Researcher: The target is a baseplate protein from Nitrososphaerota: MIRIDALMEGEPDVPPSTKLYEFKDEDEAIFRNVIEMVKDKLSRNLKLNTHEALLVFCAYIVSEIRSGKSESQIIDNSSKILTRDNVLFGVPETLRQITFNITVDNLPKKIIRFIEPVPTANYIMVDPRAIRVTNCEKQS

The starting nanobody, numbered sequentially along its chain, is: QLQLVESGGGLVQAGGSLRLSCTASGSIAVAGWFRQGPGKEREFVAVIIWSTGRTYYVDSVKGRFTISRDNAKNTLYLQMNSLKSEDTAVYYCAAVSPDDLFKIYWGKGTRVTVSS

Here is the predicted structure of the unmutated complex.
């Protein structure tokens, strides 16, 4: 089970927006394939919209939490996943700050904040095409 | 709001075939079939990525079931061949819209009964 409440804060005169998703165990097949669709767009050098970019960040966080990473480790790589070339014009400015309130499986609730996760500099440490949101015991 | 309407369920003898249809009221990013057998939890059956046609199946239906789509009719299909009694279930269509990748829409279901 995955619950993500994401608060997106962008331009000063634009109201913040929120996305909420709950992935029950029976629903994870749909979620995995939505992520595969977005990863396929990246492999074809197609640019992501705001929701697709947010989904990449959500998938990254879930994968890292299931792998036992700390909040600080997750935040340290948050600006190293997507570049401005991966997203449509205006997306970085819409996602200047993202606050995630996350519950994954039976793990404690976490609050994770990404600051400017789509930066000006193009340095990638995490390949978004390789992110998987399966259980940490098994990877296919 | 995306609406999904299933059809094609019914009674069929073991070894027989059925084709399920699911018509969507709007654009689809990912769509799939789930089923719930008597006294069981709902389980994944098959899924298709609308843009690429890439498919995934639960192991128990591989080689017997085929998921497909018709873009012109905005319709999802499940061709079920070599049906077994354990395929008896209510089959649900599910889809995600490009407008909100975080929301799954569900149909009301269509009943499939496989008699021996």
């Amino acid at each position: 089970m995955i619950r993500i409440d994401a608060l997106m804060e962008g331009e000063p005169d634009v109201p913040p927006s929120t996305k909420l998703y709950e992935f029950k165990d029976e629903d994870e097949a749909i979620f995995r394939n939505v992520i595969e669709m977005v990863k396929d767009k990246l492999s074809r050098n197609l640019k992501l919209n705001t929701h697709e970019a947010l989904l990449v960040f959500c998938a990254y966080i879930v994968s890292e939490i299931r792998s036992g990473k700390s909040e600080s480790q997750i935040i340290d790589n948050s600006s190293k996943i997507l570049t401005r070339d991966n997203v449509l014009f205006g997306v970085p400015e819409t996602l200047r700050q993202i606050t995630f309130n996350i519950t994954v499986d039976n793990l404690p609730k976490k609050i994770i904040r990404f600051i400017e996760p789509v930066p000006t500099a193009n340095y990638i440490m995490v390949d978004p095409r390789a992110i998987r949101v399966t259980n940490c015991e098994k990877q296919s | 709001q995306l609406q999904l309407v299933e059809s094609g369920g019914g009674l069929v003898q073991a070894g027989g075939s059925l084709r399920l249809s699911c018509t969507a009221s709007g654009s689809i990013a990912v769509a799939g079939w789930f089923r719930q057998g008597p006294g069981k939890e709902r389980e994944f059956v098959a899924v298709i990525i609308w843009s690429t046609g890439r498919t995934y199946y639960v192991d128990s239906v591989k080689g017997r079931f085929t998921i497909s789509r018709d873009n012109a009719k905005n319709t999802l299909y499940l061709q079920m061949n070599s049906l077994k009694s354990e395929d008896t279930a209510v089959y649900y269509c599910a889809a995600v819209s490009p407008d909100d990748l975080f929301k799954i829409y569900w149909g009301k279901g269509t009943r499939v009964t496989v008699s021996s």

Modeller: Nothing here is measured; structures and effects on binding are all predicted by a model.

Researcher: In the binder, V47 touches the target's N33, and I104 its D27 and I30. What does V47L/I104V do?

Modeller: Computed binding goes down sharply. L47 adds target A29 and I30, V104 trades D27 for F23, and binder R42 loses its salt bridge to D27. Either change could be responsible.

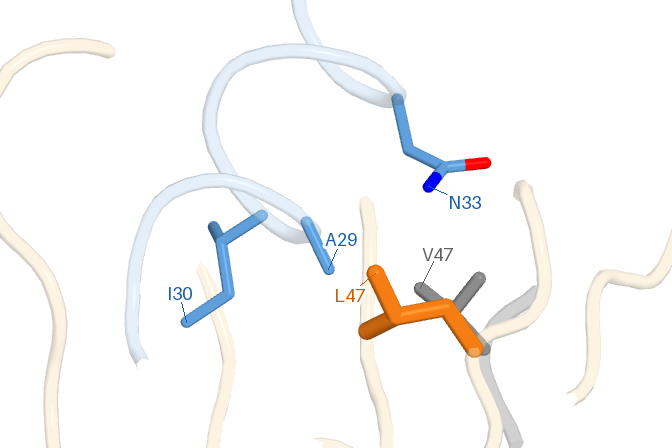
V47L beside target A29, I30 and N33, with the old side chain gray, the new one orange and target residues blue. Throughout, dashed lines are the polar contacts of just the one model drawn; the discussion ignores those that don't recur across predictions.

Researcher: Binder R54 forms a salt bridge with target D40. What about R54K?

Modeller: Predicted affinity is higher, making this the running best. K54 has no stable target contact, while binder V96 gains target I30. The bridge seems dispensable, though the contacts hardly explain the gain.

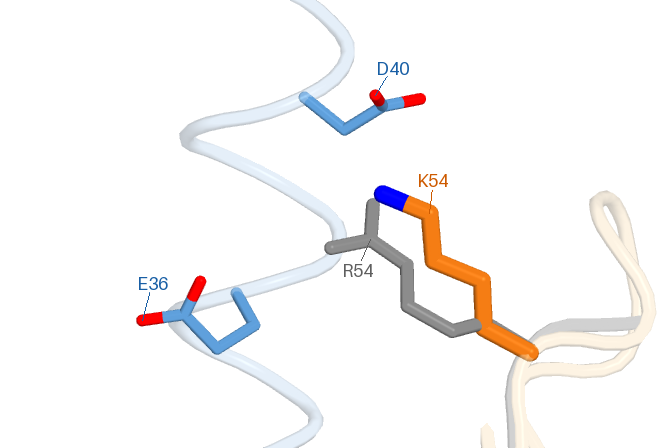
R54K near target E36 and D40.

Researcher: K54H/F102Q changes that lysine and a ring touching target K19, Y21, H51, L54 and L55. How does it fare?

Modeller: It scores far below the running best. H54 hydrogen-bonds to target D40, but Q102 keeps only K19 and Y21. Losing aromatic packing against the leucines is the likely cost, although neither change is isolated.

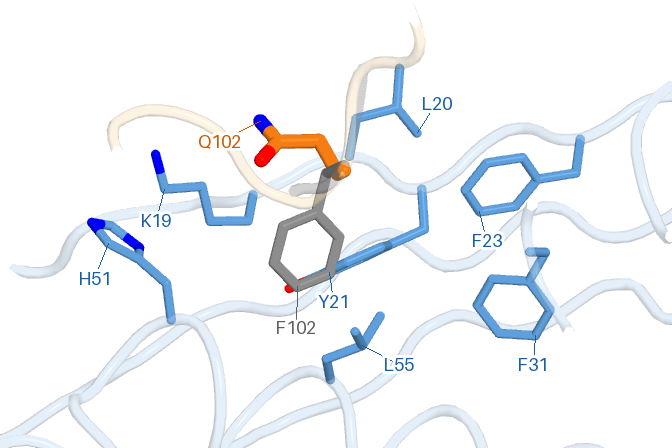
F102Q with target K19, Y21, H51 and L55.

Researcher: And I104L, where the isoleucine lies against target D27, I30 and F31?

Modeller: It is predicted to be deleterious. L104 loses F31, and binder V96 loses I30. Leucine's different branching may fit less well in this background.

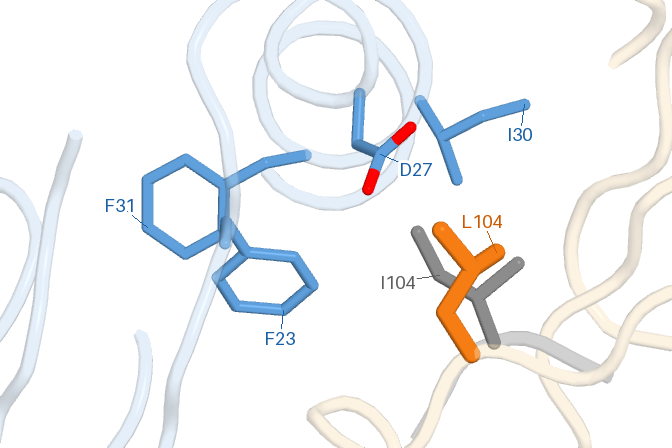
I104L among target F23, D27, I30 and F31.

Researcher: I49R/I104L repeats that change and also replaces binder I49, which touches target E36 and M37. What happens?

Modeller: Computed binding goes up, and both changes join the running best. R49 hydrogen-bonds to target N33, touches E36 and forms a salt bridge with D40; L104 touches D27 and F31. Since I104L alone scores lower, arginine probably supplies the gain, its long, positive side chain suiting this polar, acidic patch.

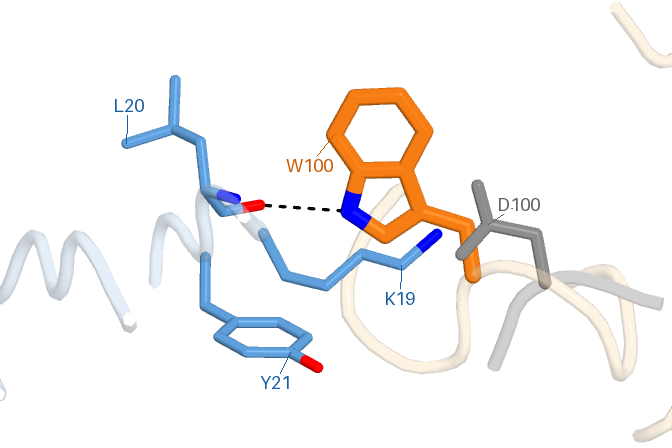
D100W with target K19, L20 and Y21.

Researcher: That order skips a variant. Between I104L and I49R/I104L comes D100W, made on the design carrying only R54K. It replaces the aspartate paired with target K19. How does it compare with that design?

Modeller: Predicted affinity is far lower, so it is dropped. The binder cannot be placed reliably, leaving new contacts unknown. Lost charge pairing or added bulk could be the cause. Arginine 49 therefore enters a binder that retains D100.

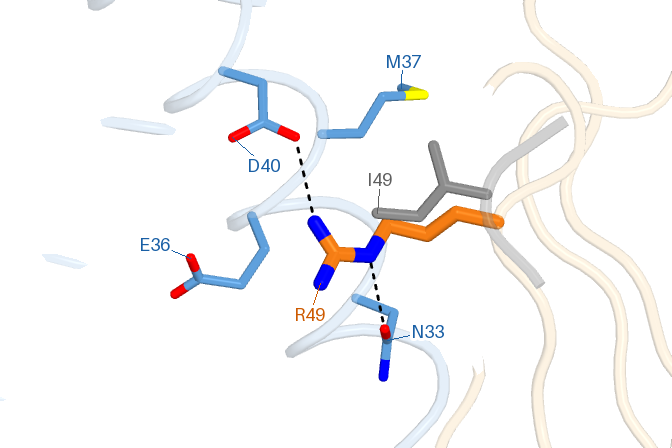
I49R with target N33, E36, M37 and D40.

Researcher: With I49R/I104L in place, binder P98 has no lasting target contact. Does P98L matter?

Modeller: It is predicted to be about neutral, and the running best stays. L98 only grazes target M37, probably burying too little surface to help.

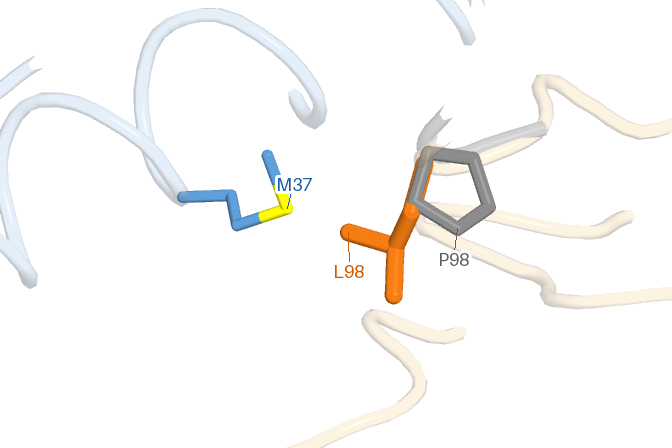
P98L near target M37.

Researcher: What about L104W, where leucine touches target D27 and F31?

Modeller: Computed binding goes down steeply. W104 contacts target F23 and I30 instead, while binder V30 and V47 lose I30. The large ring may disturb the neighbouring packing.

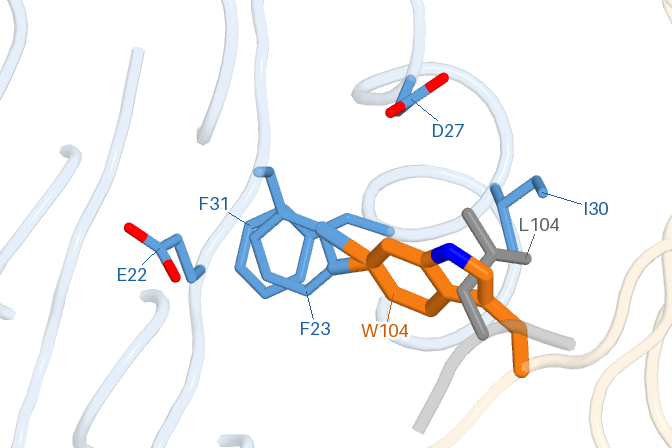
L104W among target F23, D27, I30 and F31.

Researcher: Binder L101 rests against target V34, M37 and L55. How does L101V do?

Modeller: It scores below the running best. V101 loses M37 and gains H51 and E52, and the loop's backbone forms hydrogen bonds to target N49 and H51. These apparently fail to replace leucine's hydrophobic reach.

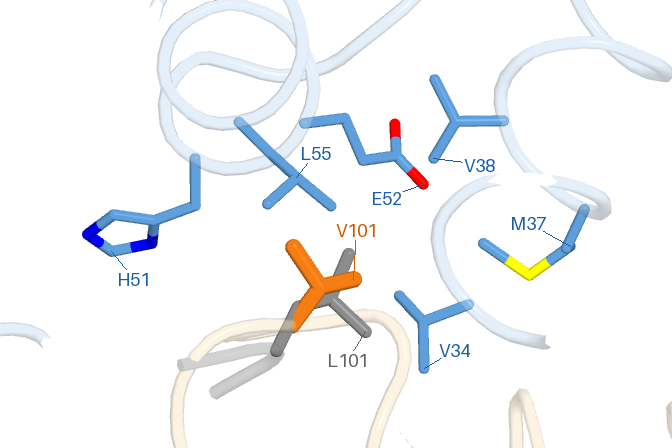
L101V with target V34, M37, H51, E52 and L55.

Researcher: V30R/Y56V replaces a valine touching target I30, N33 and V34, and a tyrosine brushing R32 and N33. The result?

Modeller: Predicted affinity is much lower, with no dependable model of the complex. Arginine may be too large and charged for the valine's mostly hydrophobic site, but Y56V could contribute.

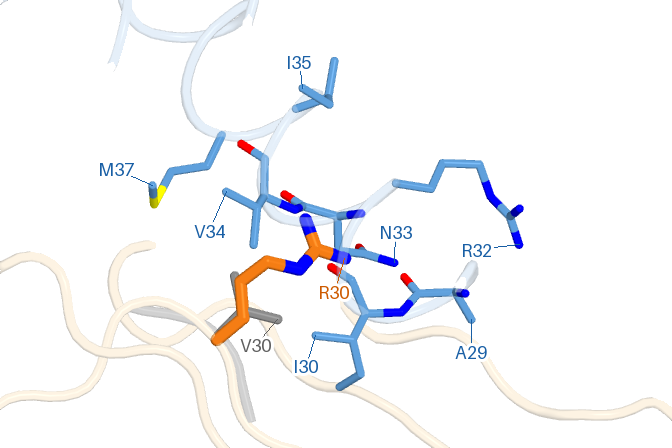
V30R, laid onto the earlier design's pose, with target I30, N33 and V34.

Researcher: R49Y/D100Y changes the binder residues forming salt bridges with target D40 and K19. What follows?

Modeller: The pair is predicted to be strongly deleterious, and the binding geometry is uncertain. Tyrosine can preserve neither bridge, which plausibly explains the drop.

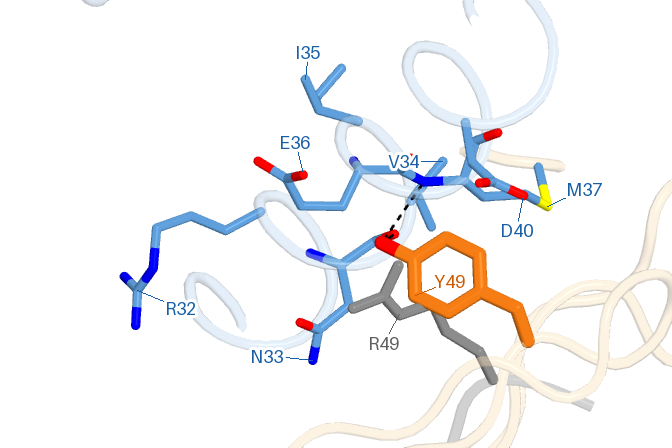
R49Y with target N33, E36, M37 and D40.

Researcher: And V30Y/L101F? Binder V30 meets target I30, N33 and V34, while L101 meets V34, M37 and L55.

Modeller: This variant scores far below the running best and has no trustworthy placement. Two larger rings near target V34 may crowd the helix, though their effects cannot be separated.

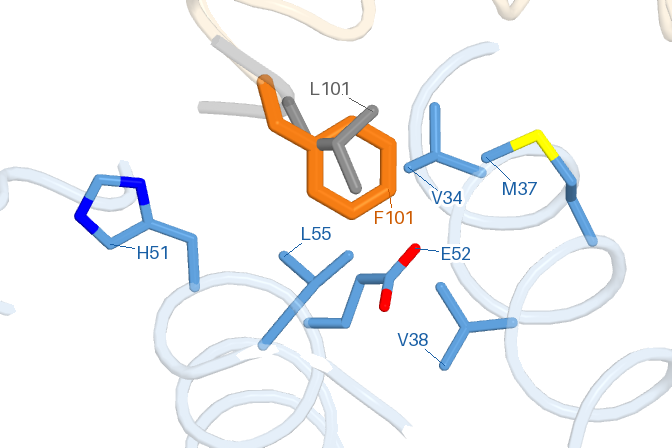
L101F, laid onto the earlier design's pose, with target V34, M37 and L55.

Researcher: T52A/P98L changes two binder residues without stable target contacts. How does it compare?

Modeller: Computed binding goes up, and this becomes the running best. Neither new residue holds a contact, though binder V96 gains target F31. P98L alone is about neutral, which points to T52A or the combination; the contacts leave the mechanism unclear.

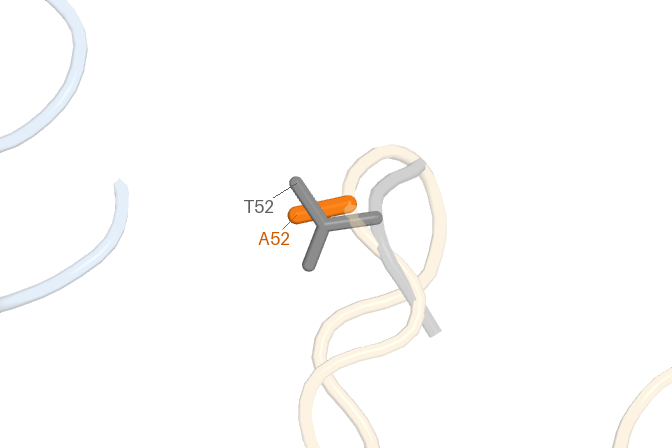
T52A, with no target residue close enough to draw.

Researcher: Binder Y56 brushes target N33, and L101 still touches V34, M37 and L55. What does Y56F/L101P do?

Modeller: Predicted affinity is far lower. F56 lies against N33, while P101 touches H51 and L55 but loses V34 and M37. Proline's short reach and constrained backbone are plausible causes, consistent with L101V, though Y56F is not cleared.

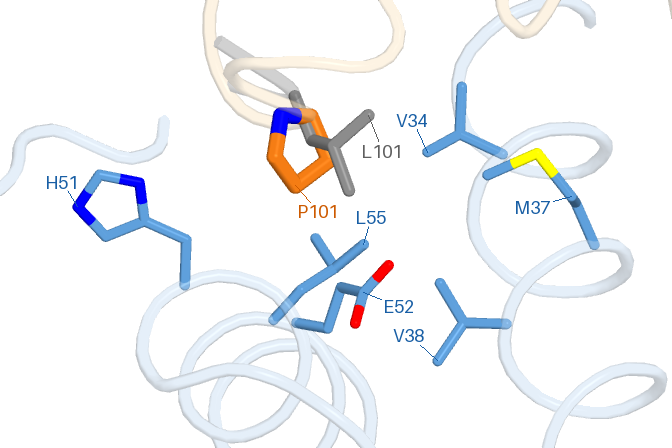
L101P with target V34, M37, H51 and L55.

Researcher: What about A29F/Y56H, at the alanine touching target M37 and that same tyrosine?

Modeller: Computed binding goes down heavily, and the model cannot settle on an arrangement. Phenylalanine may not fit where alanine does, but the histidine may also matter.

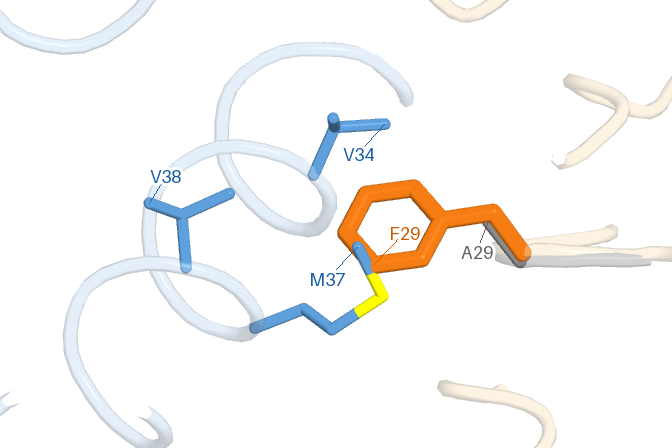
A29F, laid onto the earlier design's pose, with target V34, M37 and V38.

Researcher: Binder G32 grazes target I30, and D100 pairs with K19. How does G32K/D100R fare?

Modeller: It scores far below the running best, again without a reliable complex. R100 could repel K19, and K32 may lack room. Every variant replacing D100 falls sharply, suggesting its negative charge matters.

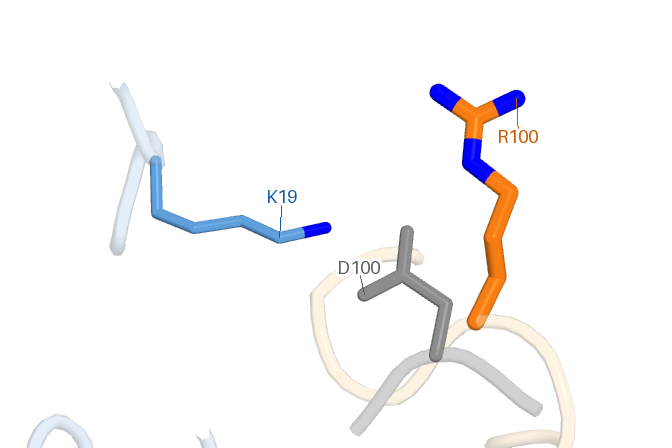
D100R, laid onto the earlier design's pose, with target K19.

Researcher: Which design is best overall?

Modeller: The one carrying I49R/T52A/R54K/P98L/I104L, with a confidently modelled interface and predicted affinity far higher than the start's: QLQLVESGGGLVQAGGSLRLSCTASGSIAVAGWFRQGPGKEREFVAVIRWSAGKTYYVDSVKGRFTISRDNAKNTLYLQMNSLKSEDTAVYYCAAVSLDDLFKLYWGKGTRVTVSS

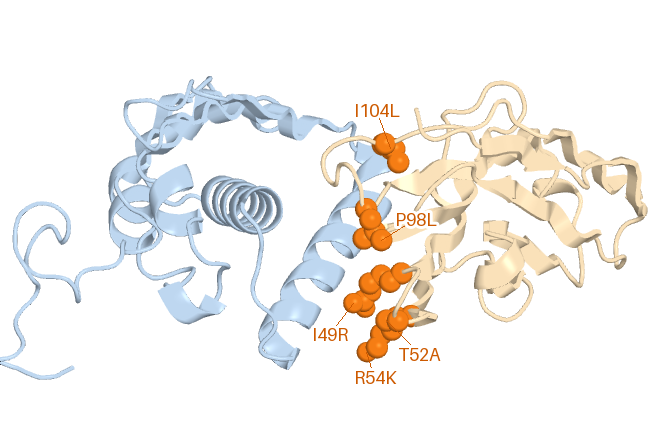
The final complex, with the target pale blue, the binder pale orange and side chains that differ from the start as orange spheres.

Researcher: What does this target want from a binder?

Modeller: The predictions favor closely fitting hydrophobic side chains: binder A29, V30 and V47 along the target helix bearing I30, V34 and M37; L101 reaching M37 and L55; aromatic F102 against Y21, L54 and L55; and a medium aliphatic residue at 104 beside F31.

Around that core, they favor acidic D100 opposite target K19, and arginine at 49 hydrogen-bonding to N33, although its bridge to D40 is absent from the final model. K54 and the A52/L98 pair are favored without direct contacts.

They disfavor shortening L101 and placing tryptophan at 100 or 104. Bulky residues at binder positions 29, 30 and 32, or a polar one at 102, also look unfavorable, though that evidence comes only from paired changes.